Nanobody variants against a bacterial cupin type-2 domain-containing protein

A lysine stands out on this bacterial cupin type-2 domain-containing protein, at a site where strands bearing an arginine, threonines and hydrophobic side chains meet a proline-containing loop. The binder is a 120-residue nanobody. All structures and outcomes here are model predictions, with no experimental test behind them.

Target sequence: MVIDWSKLPAVPGMRPGSVRRGICADQISAVQIEVAADAEFDGKTHWHEHEQILVVVSGFCKIVIDGQTMTARQGDLVFFPSKSRHAVIGTGPEGCVYYELFAPARPDQLPGWVGSSPLRFD

Starting nanobody: QVQLVESGGALVQPGGSLRLSCAASGRIEKIDDVRWYRQAPGKEREWVAYIDMDDGYTLYEDSVKGRFTISRDDARNTVYLQMNSLKPEDTAVYYCAALIEVRGEFRKYWGQGTQVTVSS

In silico complex, binder last:
């Protein structure tokens, strides 16, 4: 099946000024994140056991992984190892759009989740 | 105790040039990017220019492309905005902002602003 993001429910993303849409299958999940130009970032890293891939669709974002900062631009793919301490810490001045993929799946990112977040903080 | 201080704002005639400076001081581990914003009287603050401090990538708002240039001097922890062919509509308070790492934390810091007035 081809996913049409525009037909999926939008929920607030992790940051003020971000919007998330998601799908969840049995073993993997995917989200689209739209980050506004004026989105706010607190710089706090988190970790989880899920492996994660981030693909930049438009614009660019600033990322930290285990203390190392980098810029990911349109078409770049970023891998987050299991338990890595990471965050998106900023975007370009016009915002960005990126996908994130997780294995195992993260149903907590879908609307209607009432359980605990799997995100851990040091 | 990280501080950003803008300087170089002045009164100039249309068609003139100015160079603004944004100097960073304090215990800074890394400056990740620097941006210039401006706010004209009665208007919202708007983004003007961007520089990535890792690779030197620059980006400009459309109305200033070709007239403004952002650059850096890493030895002095200073970023510049060279403004050429100035117009009355460039009149504003200009602010620098930077994403800065201090003791493993990344935060956005703002300067206090410098006034640029373009008047015939």
């Amino acid at each position: 099946m081809v996913i049409d993001w525009s037909k999926l429910p939008a929920v607030p993303g992790m940051r003020p000024g971000s919007v998330r849409r998601g799908i969840c299958a049995d073993q993997i999940s995917a989200v689209q994140i739209e980050v506004a130009a004026d989105a706010e970032f607190d710089g706090k890293t988190h970790w989880h056991e899920h492996e994660q891939i981030l693909v930049v669709v438009s614009g660019f974002c600033k990322i930290v992984i285990d203390g190392q900062t980098m810029t990911a631009r349109q078409g770049d793919l970023v891998f987050f190892p299991s338990k890595s301490r990471h965050a998106v810490i900023g975007t370009g001045p016009e915002g960005c759009v990126y996908y994130e993929l997780f294995a195992p799946a993260r149903p907590d990112q879908l609307p209607g989740w009432v359980g605990s977040s799997p995100l851990r903080f040091d | 105790q990280v501080q950003l201080v803008e300087s170089g704002g002045a009164l100039v005639q249309p068609g003139g040039s100015l160079r603004l400076s944004c100097a960073a001081s304090g215990r800074i581990e890394k400056i990740d990017d620097v941006r210039w914003y401006r706010q004209a009287p009665g208007k919202e603050r708007e983004w003007v220019a961007y520089i990535d401090m890792d690779d030197g990538y620059t980006l400009y708002e459309d109305s200033v492309k070709g007239r403004f240039t952002i650059s850096r001097d890493d030895a002095r922890n200073t970023v510049y905005l060279q403004m050429n062919s100035l117009k009355p509509e460039d009149t504003a308070v200009y602010y620098c902002a930077a994403l800065i790492e201090v003791r493993g934390e990344f935060r956005k810091y703002w300067g206090q602003g410098t006034q640029v007035t373009v008047s015939s």

Numbering runs sequentially along each chain and follows no antibody scheme. At the start, the lysine, target K62, meets binder D32 and D33 in CDR1 and D52 in CDR2. Binder D52, D55 and Y57 gather around target R73, while binder W47, Y50 and L59 lie against target P93. In CDR3, binder L99 and F106 cover target I89. Every edit is to the nanobody, and each design is compared with the working design, the best one so far.

1. D32->Q + R35->H + L99->Y ranks far lower than the start. Before the edits, D32 has a backbone hydrogen bond with target K62, R35 in CDR1 bonds to the backbone of target T91, and L99 rests on target I89. The variant cannot be placed reliably on the target, so the loss cannot be traced to a particular contact.

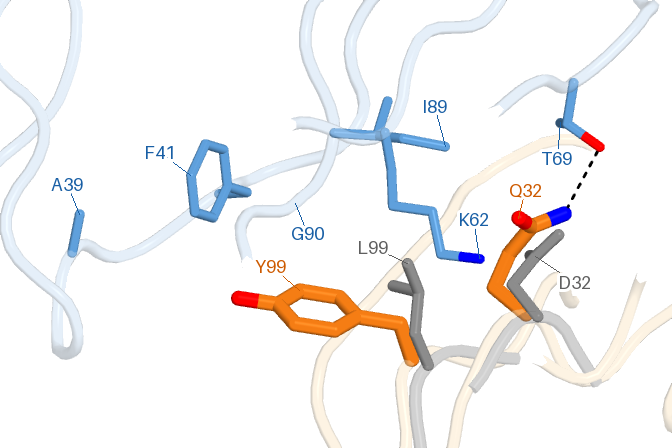
D32->Q and L99->Y near target K62, T69 and I89, with old side chains gray, new ones orange and target residues blue. Only one of the repeated predictions is pictured each time, with dashes for its possible hydrogen bonds; some don't hold up in repeat predictions, and the text doesn't count them.

2. L99->Y alone ranks higher and becomes the working design. The tyrosine gives up the leucine's contact with target I89 and finds no lasting partner. Elsewhere, the salt bridge to target K62 passes from binder D52 to D33, binder R35 settles against target G92 and P93, and binder K30 and D32 lose their hydrogen bonds. The benefit may come from this rearrangement.

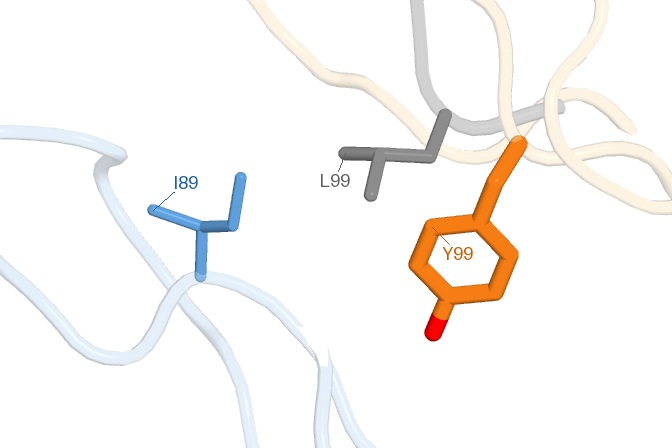
L99->Y beside target I89.

3. Y50->R + D55->K + L59->V is expected to be a much weaker binder. In the working design, Y50 lies against target F60 and P93, D55 pairs with target R73, and L59 only grazes the surface. No dependable complex emerges after these CDR2 edits. Added positive charge near target K62 and R73 is a plausible cause, as is the missing aromatic ring.

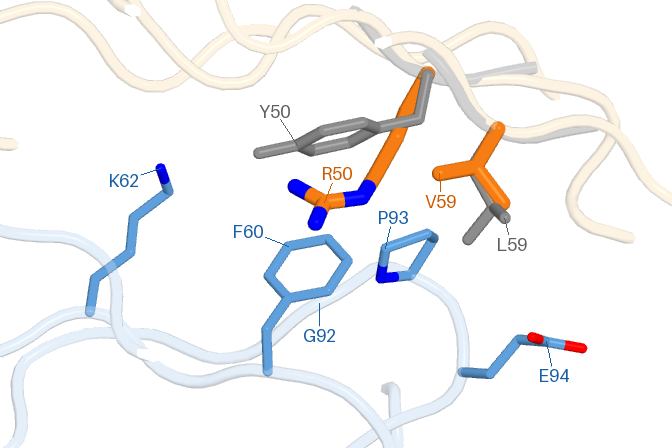
Y50->R and L59->V overlaid on the earlier design's pose, near target F60, K62 and P93.

4. M53->F + R103->E + R107->G ranks about level and is not kept. Position 53 in CDR2 and positions 103 and 107 in CDR3 have no persistent contact with the target before or after, which probably explains why they accept such different side chains. Binder D52 regains its salt bridge to target K62, to no evident advantage.

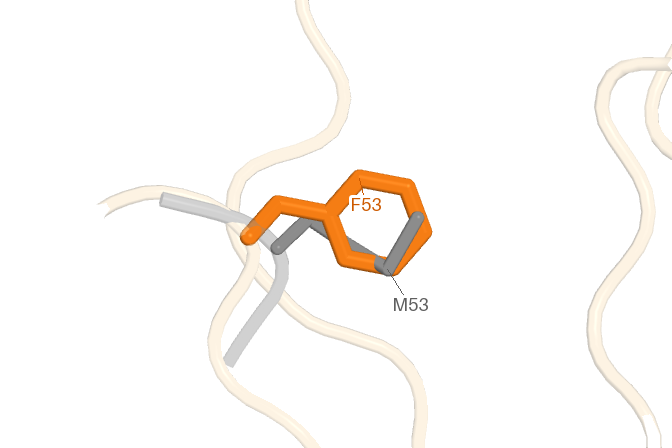
M53->F, with no target residue near enough to be drawn.

5. With Y50->Q + Y57->R + F106->Y, the design ranks far worse. All three original rings touch the target: Y50 at target F60 and P93, Y57 at target R73, and F106 at target K62 and I89. The variant's placement is uncertain. Lost ring contacts, an arginine facing another arginine, or a hydroxyl near a hydrophobic patch could each contribute.

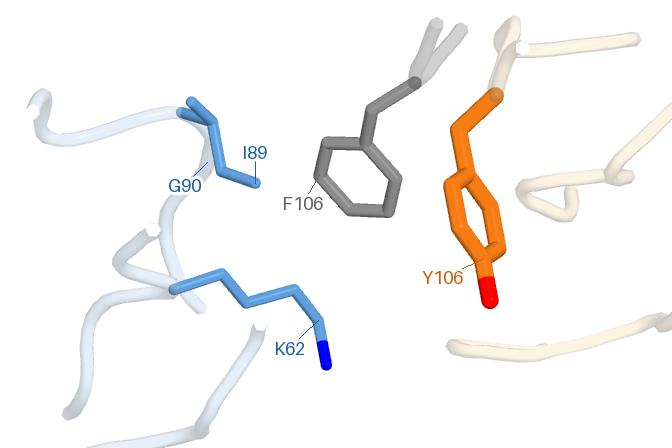
F106->Y overlaid on the earlier design's pose, near target K62, I89 and G90.

6. Y57->E ranks lower. The tyrosine in CDR2 lies along target R73, and the glutamate forms a salt bridge with it instead, while binder Y99 comes into contact with target K62. Charged groups pay a price for shedding water, so in this background the new pair may not make up for the lost ring.

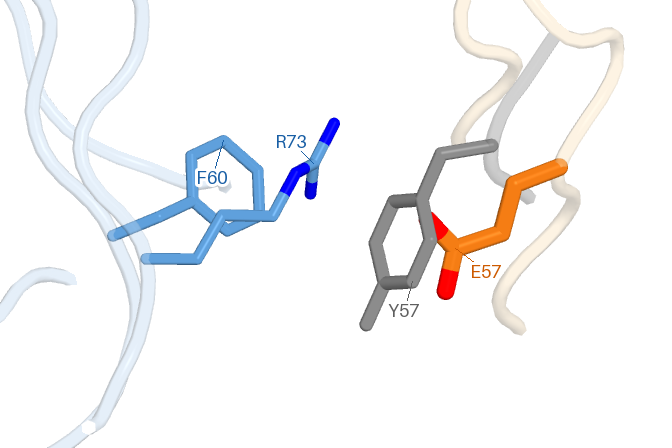
Y57->E beside target F60 and R73.

7. A much weaker binder is expected from D32->T + D52->N + D55->G. D32 only brushes target K62, but D52 and D55 both form salt bridges with target R73. The variant has no trustworthy modelled position. Removing these acids together probably leaves the basic patch without enough opposing charge, and glycine may also loosen CDR2.

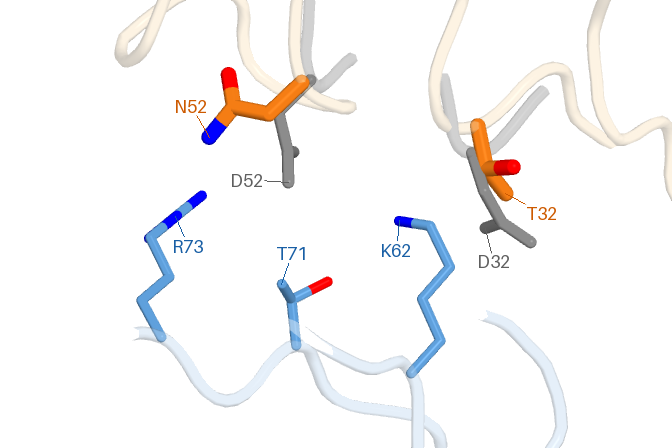
D52->N and D32->T overlaid on the earlier design's pose, near target K62, T71 and R73.

8. D33->E + R35->Y + F106->L ranks far lower. The edits replace the aspartate paired with target K62, the arginine running along target T91, G92 and P93, and the ring over target K62 and I89. Where the variant sits is unresolved, so the effects of a longer acid, a lost arginine and a smaller hydrophobic group cannot be separated.

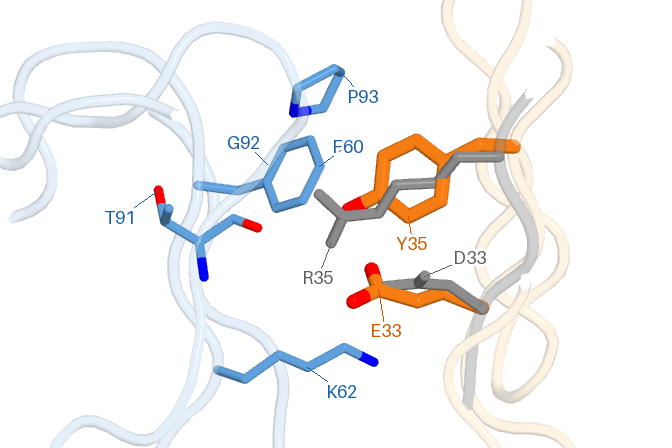
R35->Y and D33->E near target K62, T91, G92 and P93.

9. D32->L + Y57->E + Y99->L ranks better and is carried forward as the working design. L32 makes a backbone hydrogen bond with target K62 and leans on target T69, E57 pairs with target R73, and the restored L99 touches target K62 and I89. Binder K30 again bonds to target T69, and binder D52 to target K62 and T71. Binder D33 loses its salt bridge, and R35 draws away from target G92 and P93. Since Y57->E alone ranks lower and Y99->L undoes an earlier gain, the leucine at 32 is a likely contributor, but no design isolates it.

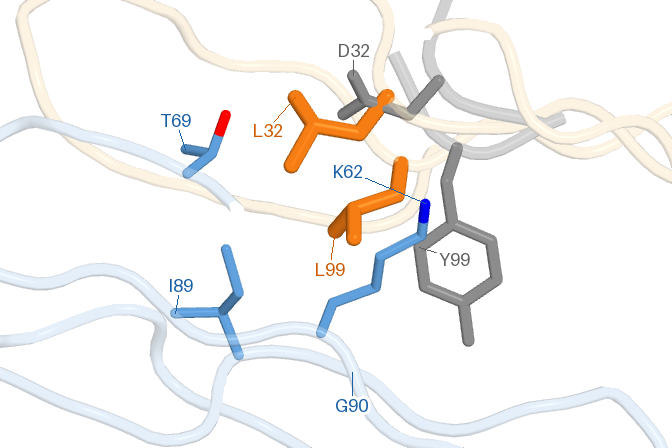
Y99->L and D32->L near target K62, T69 and I89.

10. D33->N + R35->K + Y50->F ranks far worse than the new working design. F50 keeps the ring's contacts with target F60 and P93. However, N33 only skims target K62, and K35 lacks the arginine's hydrogen bond to the backbone of target T91. New contacts from binder L32 and D54 to target K62 do not compensate. A looser CDR1 may be responsible, though the lost hydroxyl at 50 could also matter.

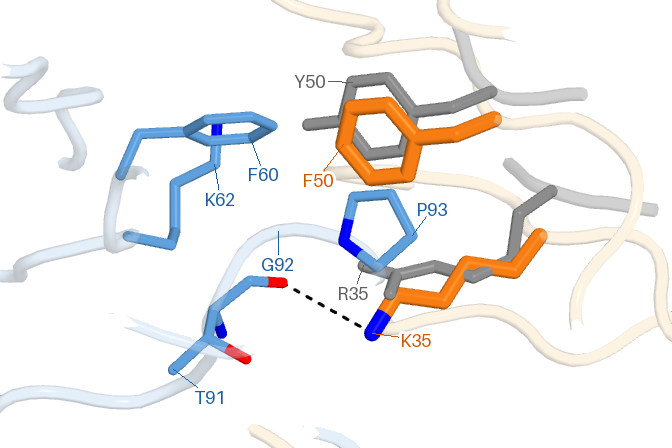
Y50->F and R35->K near target F60, T91 and P93.

11. F106->R is expected to be a weaker binder. The phenylalanine in CDR3 spans target V64, T69 and I89, whereas the arginine reaches only V64 and I89 of that patch. This largely nonpolar surface seems to suit a flat hydrophobic ring better than a flexible, charged chain.

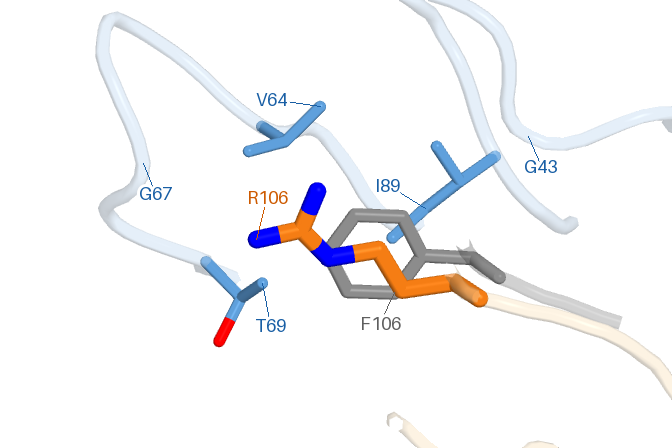
F106->R near target V64, T69 and I89.

12. D33->E + R35->Y + F106->L, now made on the current working design, again ranks far lower. Here D33 rests against target K62, R35 bonds to the backbone of target T91, and F106 covers target V64, T69 and I89. Once more no reliable complex is predicted. The combination fares poorly in both backgrounds, with each edit's share unknown.

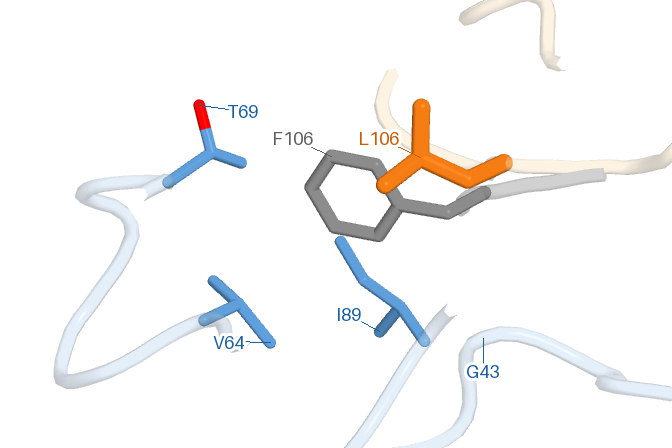
F106->L near target G43, V64, T69 and I89.

13. D52->N leaves the ranking essentially unchanged and is not adopted. The aspartate's salt bridges to target K62 and R73 disappear, but the similarly shaped amide forms hydrogen bonds with target K62 and T71. Binder D54 also picks up a salt bridge to target K62, which suggests that neighboring acids can cover for the missing charge.

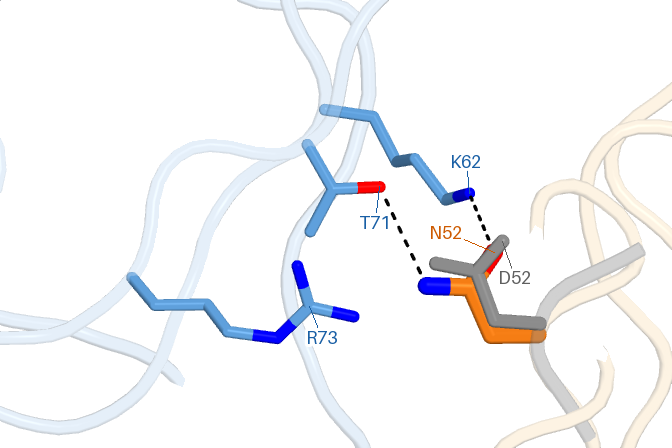
D52->N near target K62, T71 and R73.

14. D52->V also ranks on a par with the working design, which keeps its aspartate. Valine trades the polar bonds for nonpolar contact with target F60 and T71. Binder D33 now pairs with target K62, Y50 reaches target G92, and E57 replaces L59 against target F60. Position 52 apparently needs no charge while other acids remain nearby.

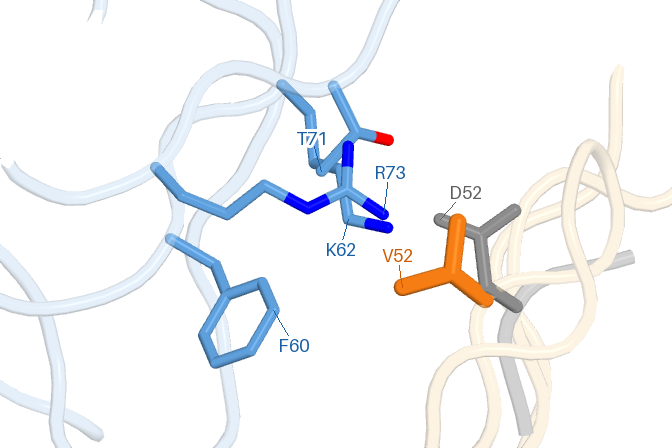
D52->V near target F60, K62, T71 and R73.

15. K30->R + E57->S + E105->R ranks about the same and is set aside. R30 preserves the hydrogen bond to target T69, and S57 offers target R73 a hydrogen bond in place of a salt bridge. In CDR3, where E105 hardly reaches target G43, R105 bonds to the backbone of target D42 and lies against target G43 and K44. These changes may offset each other, or each may matter little.

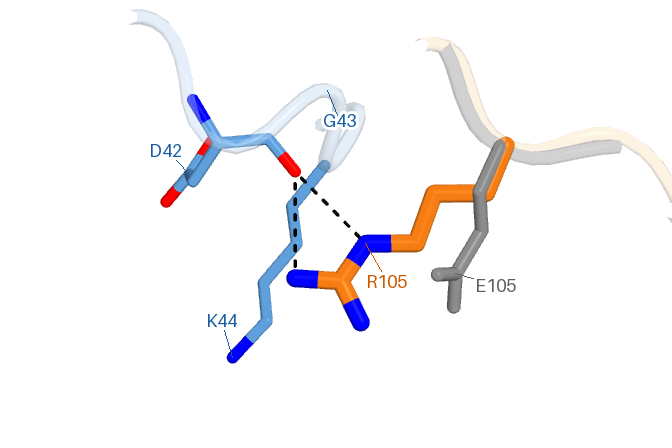
E105->R near target D42, G43 and K44.

16. Y50->W ranks worse. Tryptophan meets target F60 and P93 just as tyrosine does, so the contacts do not explain the drop. The bulkier ring may fit that space less comfortably.

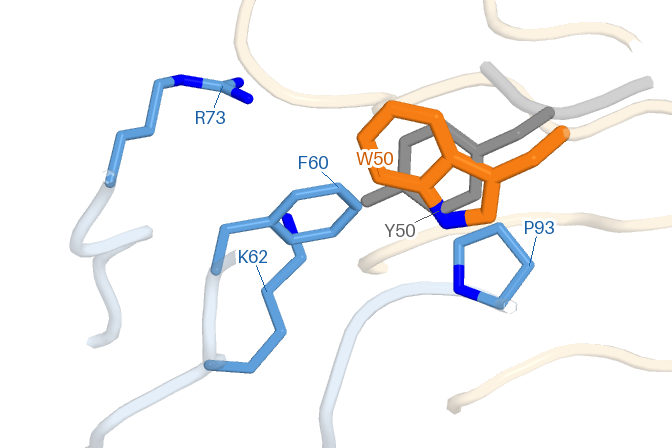
Y50->W near target F60, K62, R73 and P93.

17. K30->N + D52->Y + F106->N is expected to be a far weaker binder. The original residues bond to target T69, engage target K62, T71 and R73, and cover the patch around target V64 and I89, respectively. The variant finds no convincing position. A small polar residue at 106 probably suits that patch poorly, and tyrosine may crowd position 52, where smaller replacements are tolerated.

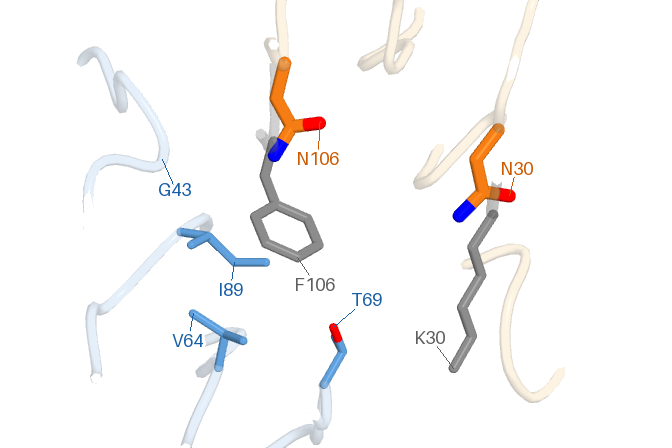
F106->N and K30->N near target V64, T69 and I89.

18. R35->D makes no clear difference to the ranking and is not kept. The hydrogen bond to the backbone of target T91 goes, and the aspartate has no stable partner. Binder W47 loses touch with target E94, and Y50 with target P93, while binder D33 and Y50 gain polar bonds to target K62. These shifts may balance out, and they caution against blaming the earlier large drops simply on the loss of R35.

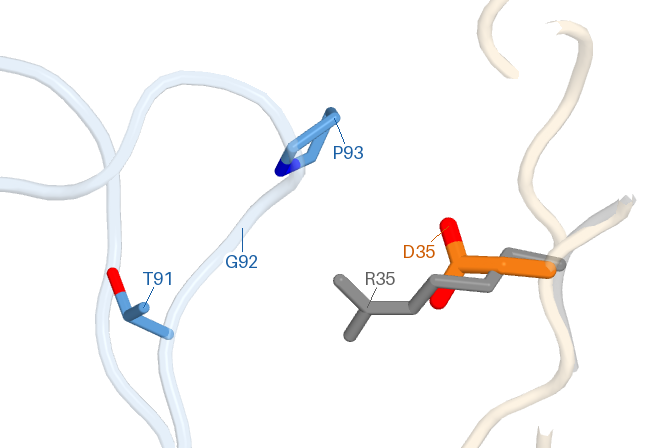
R35->D near target T91, G92 and P93.

The best overall is design 9, which ranks far higher than the start and has a confidently predicted interface. It differs from the start by D32->L + Y57->E, since position 99 is back to leucine.

Final nanobody: QVQLVESGGALVQPGGSLRLSCAASGRIEKILDVRWYRQAPGKEREWVAYIDMDDGETLYEDSVKGRFTISRDDARNTVYLQMNSLKPEDTAVYYCAALIEVRGEFRKYWGQGTQVTVSS

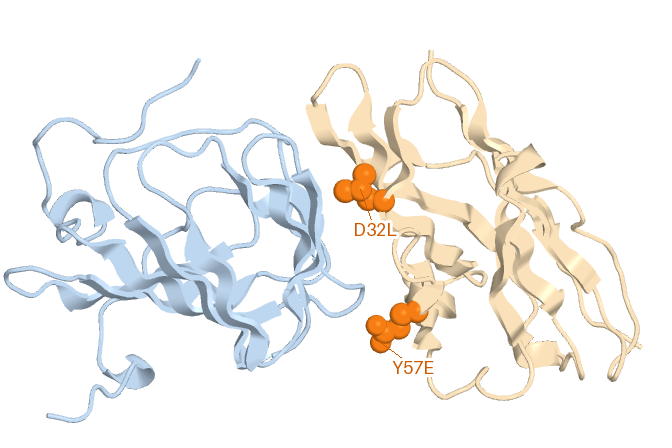
The whole final complex, with the target pale blue, the binder pale orange and the side chains that differ from the start as orange spheres.

The predictions favor a binder that meets target K62 and R73 with a group of acids and covers the nonpolar surfaces on either side. Binder D52, D55 and E57 supply the salt bridges, with D33 close by. Position 52 also accepts asparagine or valine, and 57 accepts serine alongside other edits. Glutamate at 57 is favored in combination with leucines at 32 and 99, but ranks lower as a lone edit beside D32 and Y99.

For the nonpolar surfaces, the predictions prefer tyrosine to tryptophan at binder position 50, against target F60 and P93, and phenylalanine to arginine at 106, over target V64, T69 and I89. Leucine at 32 adds contact with target T69. Binder positions 53, 103 and 107 look permissive, and 35 tolerates aspartate. The changes to avoid are stripping several acids at once, adding positive charge where CDR2 faces the basic patch, and replacing binder D33 and R35 together, although each of these warnings rests on designs with several edits.